Biochemist: The target is a bacterial type II toxin-antitoxin system RelE/ParE family toxin: MRTTYVYGTEFWDFYNKQRPEVQDKIDWIIGLVRTLRMIPEKFFKHLEGSDGLFEIRIKAGRDIFRIICFFDEGYLIILLNGFQKKSAKTPRREIEKAERLKKNYYEDKSRK

The starting antibody Fv, with heavy (HC) and light (LC) chains each numbered sequentially, is: VH: QVQLQESGPGLVKPSETLSLTCTVSGFSGSFPADHWVRQAPGKGLEWLGVIVDEELALYNTPFTSRLTISVDTSKNQFSLKLSSVTAADTAVYYCAREQYNPFLHWGQGTLVTVSS VL: EIVLTQSPDFQSVTPKEKVTITCRASQSVDYYLHWYQQKPDQSPKLLIKHVSTRASGIPSRFSGSGSGTDFTLTINSLEAEDAATYYCQQAYHALRTFGQGTKLEIK

Co-folded model of the target and the binder:
Amino acid sequence: MRTTYVYGTEFWDFYNKQRPEVQDKIDWIIGLVRTLRMIPEKFFKHLEGSDGLFEIRIKAGRDIFRIICFFDEGYLIILLNGFQKKSAKTPRREIEKAERLKKNYYEDKSRK
Amino acid sequence: QVQLQESGPGLVKPSETLSLTCTVSGFSGSFPADHWVRQAPGKGLEWLGVIVDEELALYNTPFTSRLTISVDTSKNQFSLKLSSVTAADTAVYYCAREQYNPFLHWGQGTLVTVSS
Amino acid sequence: EIVLTQSPDFQSVTPKEKVTITCRASQSVDYYLHWYQQKPDQSPKLLIKHVSTRASGIPSRFSGSGSGTDFTLTINSLEAEDAATYYCQQAYHALRTFGQGTKLEIK
Repeated sequence: MRTTYVYGTEFWDFYNKQRPEVQDKIDWIIGLVRTLRMIPEKFFKHLEGSDGLFEIRIKAGRDIFRIICFFDEGYLIILLNGFQKKSAKTPRREIEKAERLKKNYYEDKSRK
Repeated sequence: QVQLQESGPGLVKPSETLSLTCTVSGFSGSFPADHWVRQAPGKGLEWLGVIVDEELALYNTPFTSRLTISVDTSKNQFSLKLSSVTAADTAVYYCAREQYNPFLHWGQGTLVTVSS
Repeated sequence: EIVLTQSPDFQSVTPKEKVTITCRASQSVDYYLHWYQQKPDQSPKLLIKHVSTRASGIPSRFSGSGSGTDFTLTINSLEAEDAATYYCQQAYHALRTFGQGTKLEIK
């Protein structure tokens, strides 16, 4: 099925600031992303207008969180950054950060 | 403290539906994911399925056509229905609640025998 | 399906000896590997979570190690009360699986 890989430090910096309930839910939703052939849109959605970025969608009570990721080589999901969503749209700065991280990922990969 | 208790008939006839309920009491500081696990006499643990966030049910592959897991939030209960049972479904059935990823809280288990 | 294969299936052991139980996964489960202890006629009990973190109240003689596909549960000085069946379990996928179990008996 799918595997996940965390690139850089942005995801862990976000994850470690969250209360235990949110951490548990992040772990669970990422597990769903690894497992389900068809992931319901409530958990996983393409970011329209981006270069192949997706968001993992987490709701814990009233709080809404997103983790930006992309697919490398079909089944490998690269986790980039996470944030709490405060408005209807994903903040432009978080998308720009994810695009930079994606470029850095491929640059690092090509230096072999 | 979170406590789980299985209840239901201990004897079910072949071809009928096995029906169990797990009652959950106490406080949990995490998002509820509630599981069913069974253990045939002298055998190992077999994971059956989970209900997550009171709405999403996932089932172990061999059981997808026979198994339904549901929740009654007003009673703090979740239930298992396994249709078309045979002697192979004789087992101790456990409910368990996931906390911090592992199954931290387990019920005491209830034996269900499938026999004529 | 992620298959977990434990070794050995059964071991008769002497108190105070070191016991090693292995769990091999058919694919990487990262650190989402847990160990449970089940004494006769009892429910399973969480022993080790996330490969190496002891659950609350678990004696220090129990330890876990490994990563990816190969994991080990160690009991450094076996006590008579440790006679039980031990199961590994993966939670990398939402569809959970258990190893087949390892039964320890006291000589």

Structural biologist: Every structure and effect on binding here is computed, so treat them as plausible estimates rather than measurements.

Biochemist: The first step is HC E54→D with HC E55→D. E54 has no stable partner, while E55 forms a salt bridge with target K42. Characterise the binding outcome.

Structural biologist: Essentially unchanged predicted binding, so the starting design remains the incumbent. HC D54 is still unengaged and D55 keeps the bridge, suggesting that a shorter acid reaches well enough.

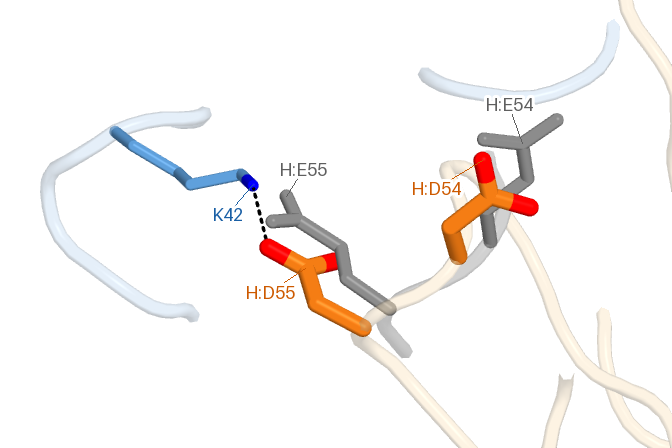
HC E54→D and E55→D with target K42, showing old side chains in gray, new ones in orange and target residues in blue. In every panel, a dashed line is a polar contact in that particular model; the discussion ignores those that don't recur across predictions.

Biochemist: HC L58 touches target W28. LC Y92 lies against target R34 and hydrogen-bonds to it and to T4's backbone. What's the verdict on HC L58→Y with LC Y92→N?

Structural biologist: Unfavourable, with much weaker binding predicted. HC Y58 meets target L32 and L36 instead, and LC N92 only hydrogen-bonds to R34. The pose shifts, separating HC F31 from target K25 and W28. Added bulk or the lost ring could be responsible.

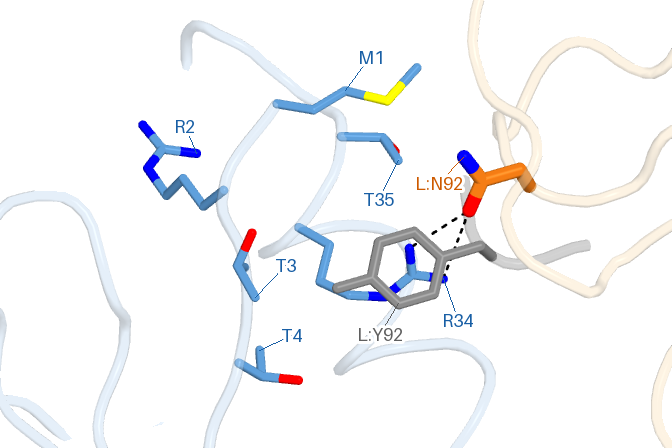
LC Y92→N with target T4 and R34.

Biochemist: HC E98 hydrogen-bonds to target W28. LC A94 nestles against target W28, L32 and T35, its backbone bonding to T35. After HC E98→I and LC A94→H, how well does the antibody bind?

Structural biologist: Less well than before, by prediction. HC I98 touches W28 without the hydrogen bond, while LC H94 bonds to T35 and contacts L32 and L36. The pose moves, perhaps because histidine needs more room.

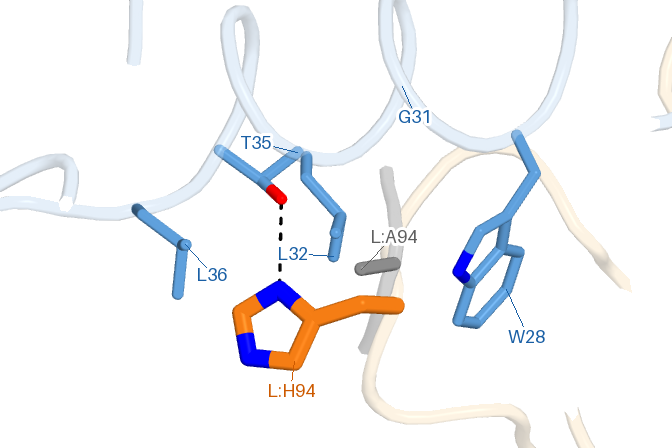
LC A94→H with target W28, L32, T35 and L36.

Biochemist: HC Y100 makes a backbone hydrogen bond to target D24, and LC H93 touches target M1, R34 and T35. Tell me plainly whether HC Y100→R with LC H93→F helps or harms.

Structural biologist: It helps predicted binding greatly, and this becomes the incumbent. HC R100 forms a salt bridge with D24 and hydrogen-bonds to target Q23 and P20's backbone. LC F93 keeps histidine's partners. Arginine's reach and charge probably suit this polar patch, though either replacement may contribute.

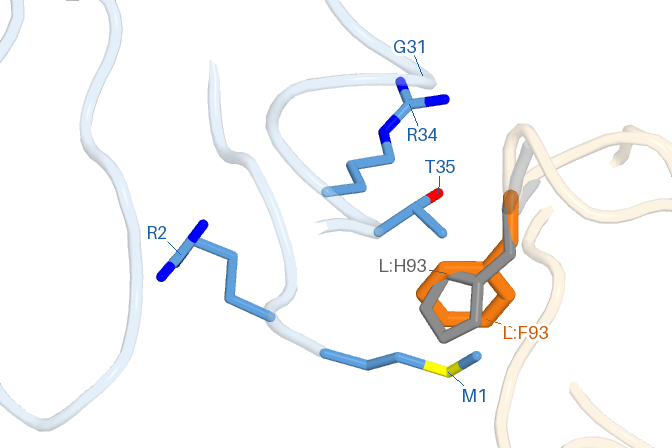
LC H93→F with target M1, R34 and T35.

Biochemist: LC Y32 grazes target R34, and LC F93 rests against target M1, R34 and T35. Do LC Y32→W and F93→Y improve binding?

Structural biologist: Yes, modelled binding goes up, and both join the incumbent. LC W32 lies against target D27. LC Y93 keeps M1 and R34 and hydrogen-bonds to target R2's backbone. The broader ring and the added hydroxyl may each help.

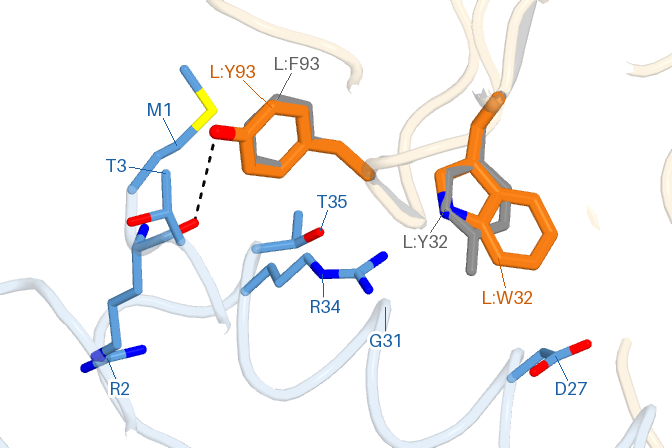
LC Y32→W and F93→Y with target M1, R2, D27 and R34.

Biochemist: HC F31 contacts target D24, K25 and W28, while HC R100 holds target P20, Q23 and D24. Characterise the outcome of HC F31→K with R100→Y.

Structural biologist: Severely impaired predicted binding. HC K31 finds no lasting partner, and Y100 touches D24 and K25 without arginine's polar bonds. Losing both an aromatic contact and a charge pair is the likely cost.

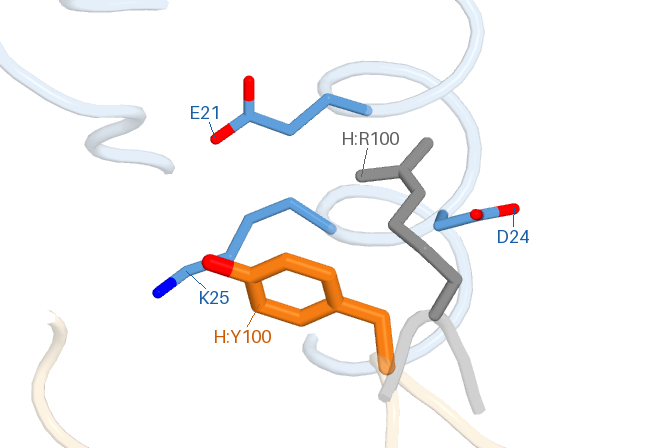
HC R100→Y with target E21, D24 and K25, the old binder overlaid on the new pose.

Biochemist: HC S30 skims target E21 and D24, and HC L56 sits against target L32 and F43. What's the verdict on HC S30→I with L56→Y?

Structural biologist: Unfavourable, with weaker computed binding. HC I30 contacts E21 and Y56 keeps leucine's partners, but HC L58 loses target L32 and HC E98 its bond to target W28. The larger side chains may unsettle their neighbours.

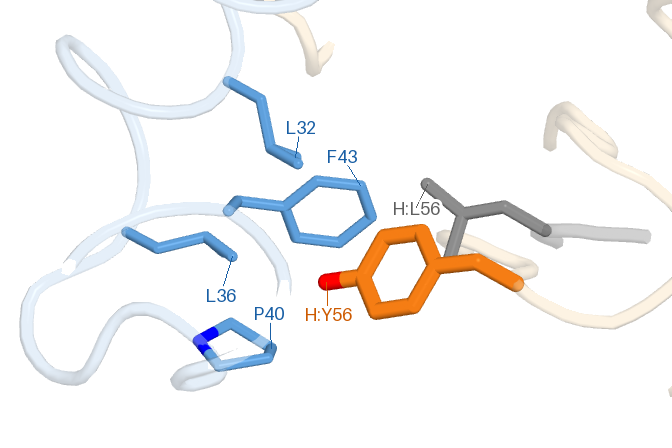
HC L56→Y with target L32 and F43.

Biochemist: HC S30 has those same glancing contacts, and HC V50 touches target W28. After HC S30→V and V50→M, how well does it bind?

Structural biologist: It's expected to bind less well. HC V30 has no steady partner and M50 only brushes W28, which also loses HC E98, LC A94 and LC R96. Methionine may be too long for the space around that tryptophan.

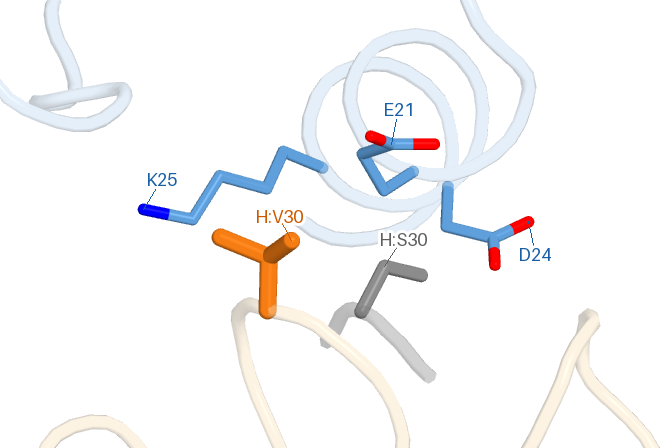
HC S30→V with target E21, D24 and K25.

Biochemist: HC L58 contacts target W28 and L32, while LC Y93 engages target M1, R2 and R34. Does HC L58→F with LC Y93→N help or harm?

Structural biologist: It harms predicted binding badly. HC F58 trades W28 for target L36, and LC N93 merely grazes target G31 and T35. HC L56 and LC A94 lose L32, so packing probably suffers at both sites.

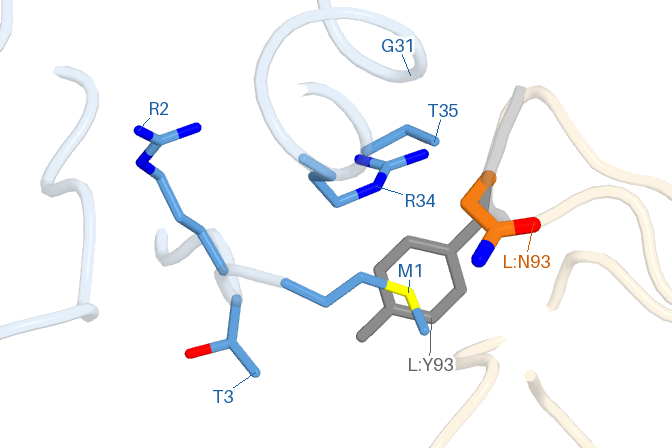
LC Y93→N with target M1, R2, G31, R34 and T35.

Biochemist: HC D53 forms a salt bridge with target K25, and LC L95 touches target T35. Do HC D53→R and LC L95→Y make it bind better?

Structural biologist: No, predicted binding stays about the same, and the incumbent stands. HC R53 is unengaged, LC Y95 keeps T35, and target W28 loses HC E98 and LC R96. HC E55 picks up K25, which may compensate.

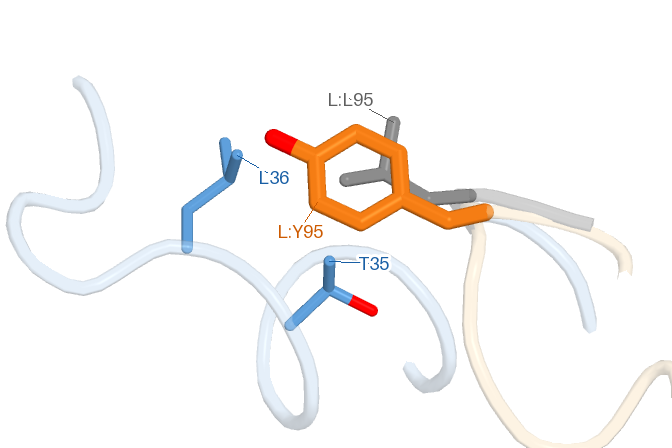
LC L95→Y with target T35 and L36.

Biochemist: HC F31 lies across target D24, K25 and W28, and LC Y92 holds target T4 and R34. Characterise the outcome of HC F31→Q with LC Y92→S.

Structural biologist: Greatly impaired binding is predicted. The antibody can't be placed reliably, so there are no contacts to explain it. Removing two aromatic surfaces is a plausible cause.

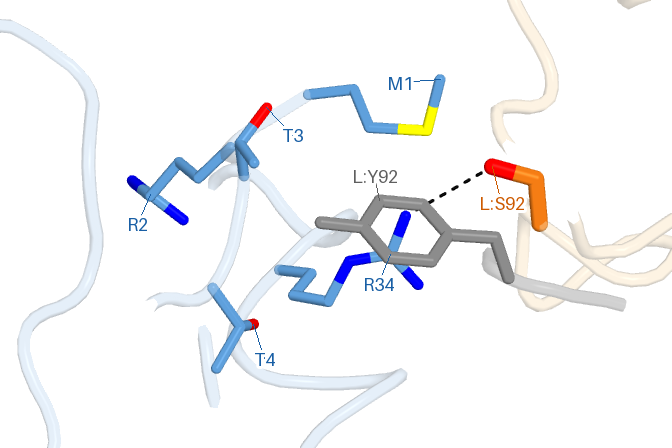
LC Y92→S with target T4 and R34.

Biochemist: HC E55 pairs with target K42, and LC A94 fits against target W28, L32 and T35. What's the verdict on HC E55→Q with LC A94→Y?

Structural biologist: Unfavourable, with far weaker modelled binding. HC Q55 hydrogen-bonds to K42 without the charge pairing. LC Y94 loses L32 and the backbone bond to T35, and HC F31 leaves target K25 and W28. I suspect crowding by tyrosine, though the lost charge may matter too.

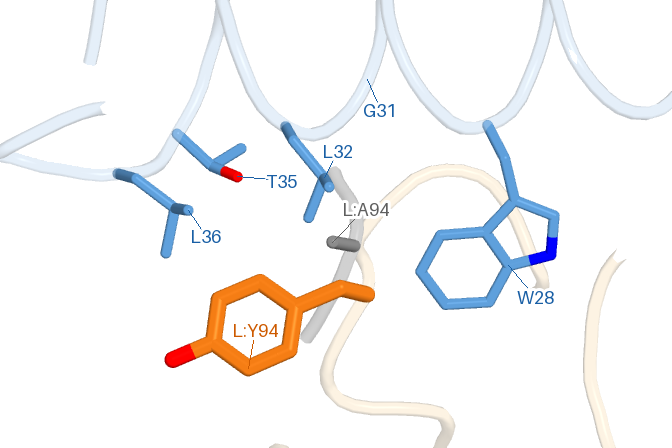
LC A94→Y with target W28, L32 and T35.

Biochemist: HC L58 touches target W28 and L32, and LC W32 touches target D27. After HC L58→V and LC W32→Y, how well does it bind?

Structural biologist: Less well, the prediction says. HC V58 scarcely reaches L32, and LC Y32 only brushes target R34. Both smaller side chains seem to leave space unfilled.

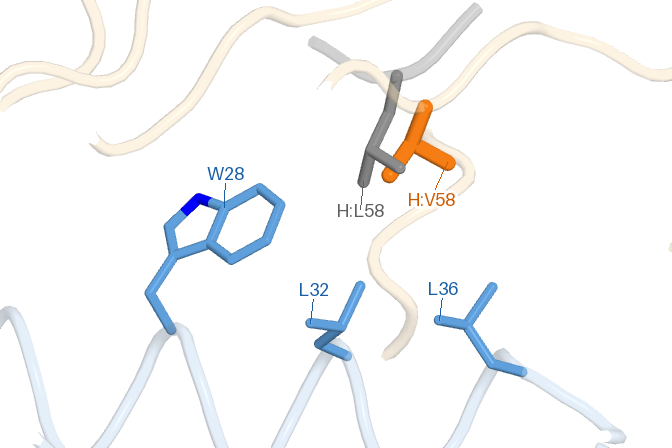
HC L58→V with target W28, L32 and L36.

Biochemist: Again HC L58 starts against target W28 and L32, and LC Y93 against target M1, R2 and R34. Tell me whether HC L58→F with LC Y93→F helps or harms.

Structural biologist: It harms computed binding greatly. HC F58 keeps both partners, but LC F93 touches M1 and T35 without the R2 bond. The pose shifts, pulling HC F31 off W28 and HC L56 off L32. Since an earlier incumbent tolerated LC F93, suspicion falls more on the ring at HC 58.

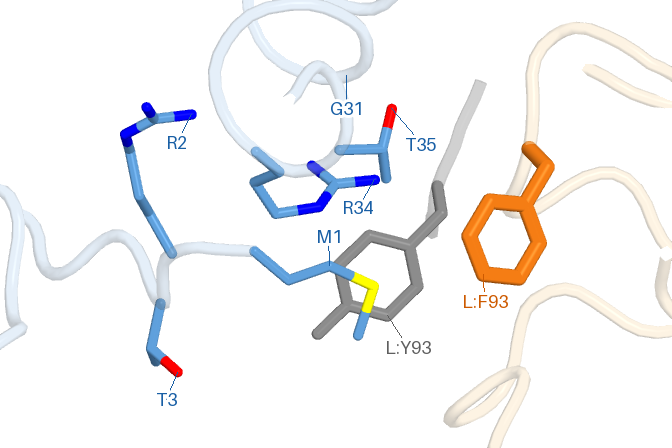
LC Y93→F with target M1, R2, R34 and T35.

Biochemist: HC V52 rests on target W28, and LC Y93 on target M1 and R34 while bonding to R2. Do HC V52→L and LC Y93→D improve binding?

Structural biologist: No, it's predicted to bind worse. HC L52 keeps W28, but LC D93 only hydrogen-bonds to target T35. HC F31 loses target K25 and W28, and HC E55 loses target K42. New contacts from HC P32 to W28 and HC E54 to K25 apparently can't make up for this.

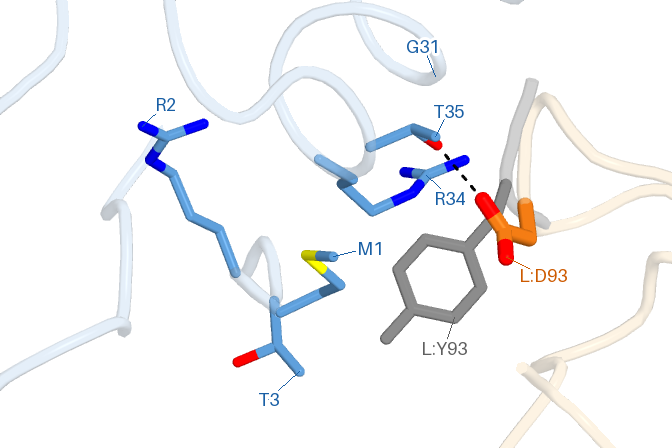
LC Y93→D with target M1, R2, R34 and T35.

Biochemist: Which design comes out best overall?

Structural biologist: The one from step five, carrying HC Y100→R, LC Y32→W and LC H93→Y. It has a confidently modelled interface and far better predicted binding than the start: VH: QVQLQESGPGLVKPSETLSLTCTVSGFSGSFPADHWVRQAPGKGLEWLGVIVDEELALYNTPFTSRLTISVDTSKNQFSLKLSSVTAADTAVYYCAREQRNPFLHWGQGTLVTVSS VL: EIVLTQSPDFQSVTPKEKVTITCRASQSVDYWLHWYQQKPDQSPKLLIKHVSTRASGIPSRFSGSGSGTDFTLTINSLEAEDAATYYCQQAYYALRTFGQGTKLEIK

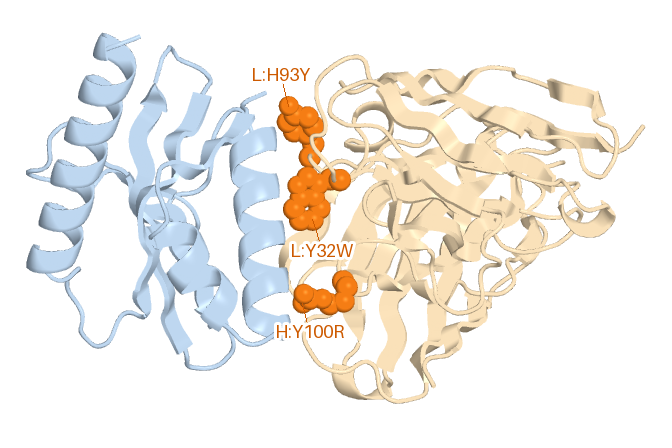
The final complex, with the target pale blue, the binder pale orange and side chains that differ from the start as orange spheres.

Biochemist: What does this target want from a binder?

Structural biologist: Replacements came in pairs, so individual preferences are inferred. The predictions favour a snug hydrophobic cradle for target W28, L32 and F43: aromatic HC F31, aliphatic HC V50, V52, L56 and L58, and small HC A33 and LC A94. Around it, they favour arginine at HC 100 for target D24, tryptophan at LC 32 for target D27, and tyrosines at LC 92 and 93 for target R34 and the N-terminal backbone.

The acidic stretch at HC 53 to 55, near target K25 and K42, looks more forgiving, as does LC 95. The predictions argue against enlarging the cradle's side chains, especially at HC 58 and LC 94, shortening HC 58, or trading the rings at HC 31, LC 92 and LC 93 for nonaromatic polar side chains.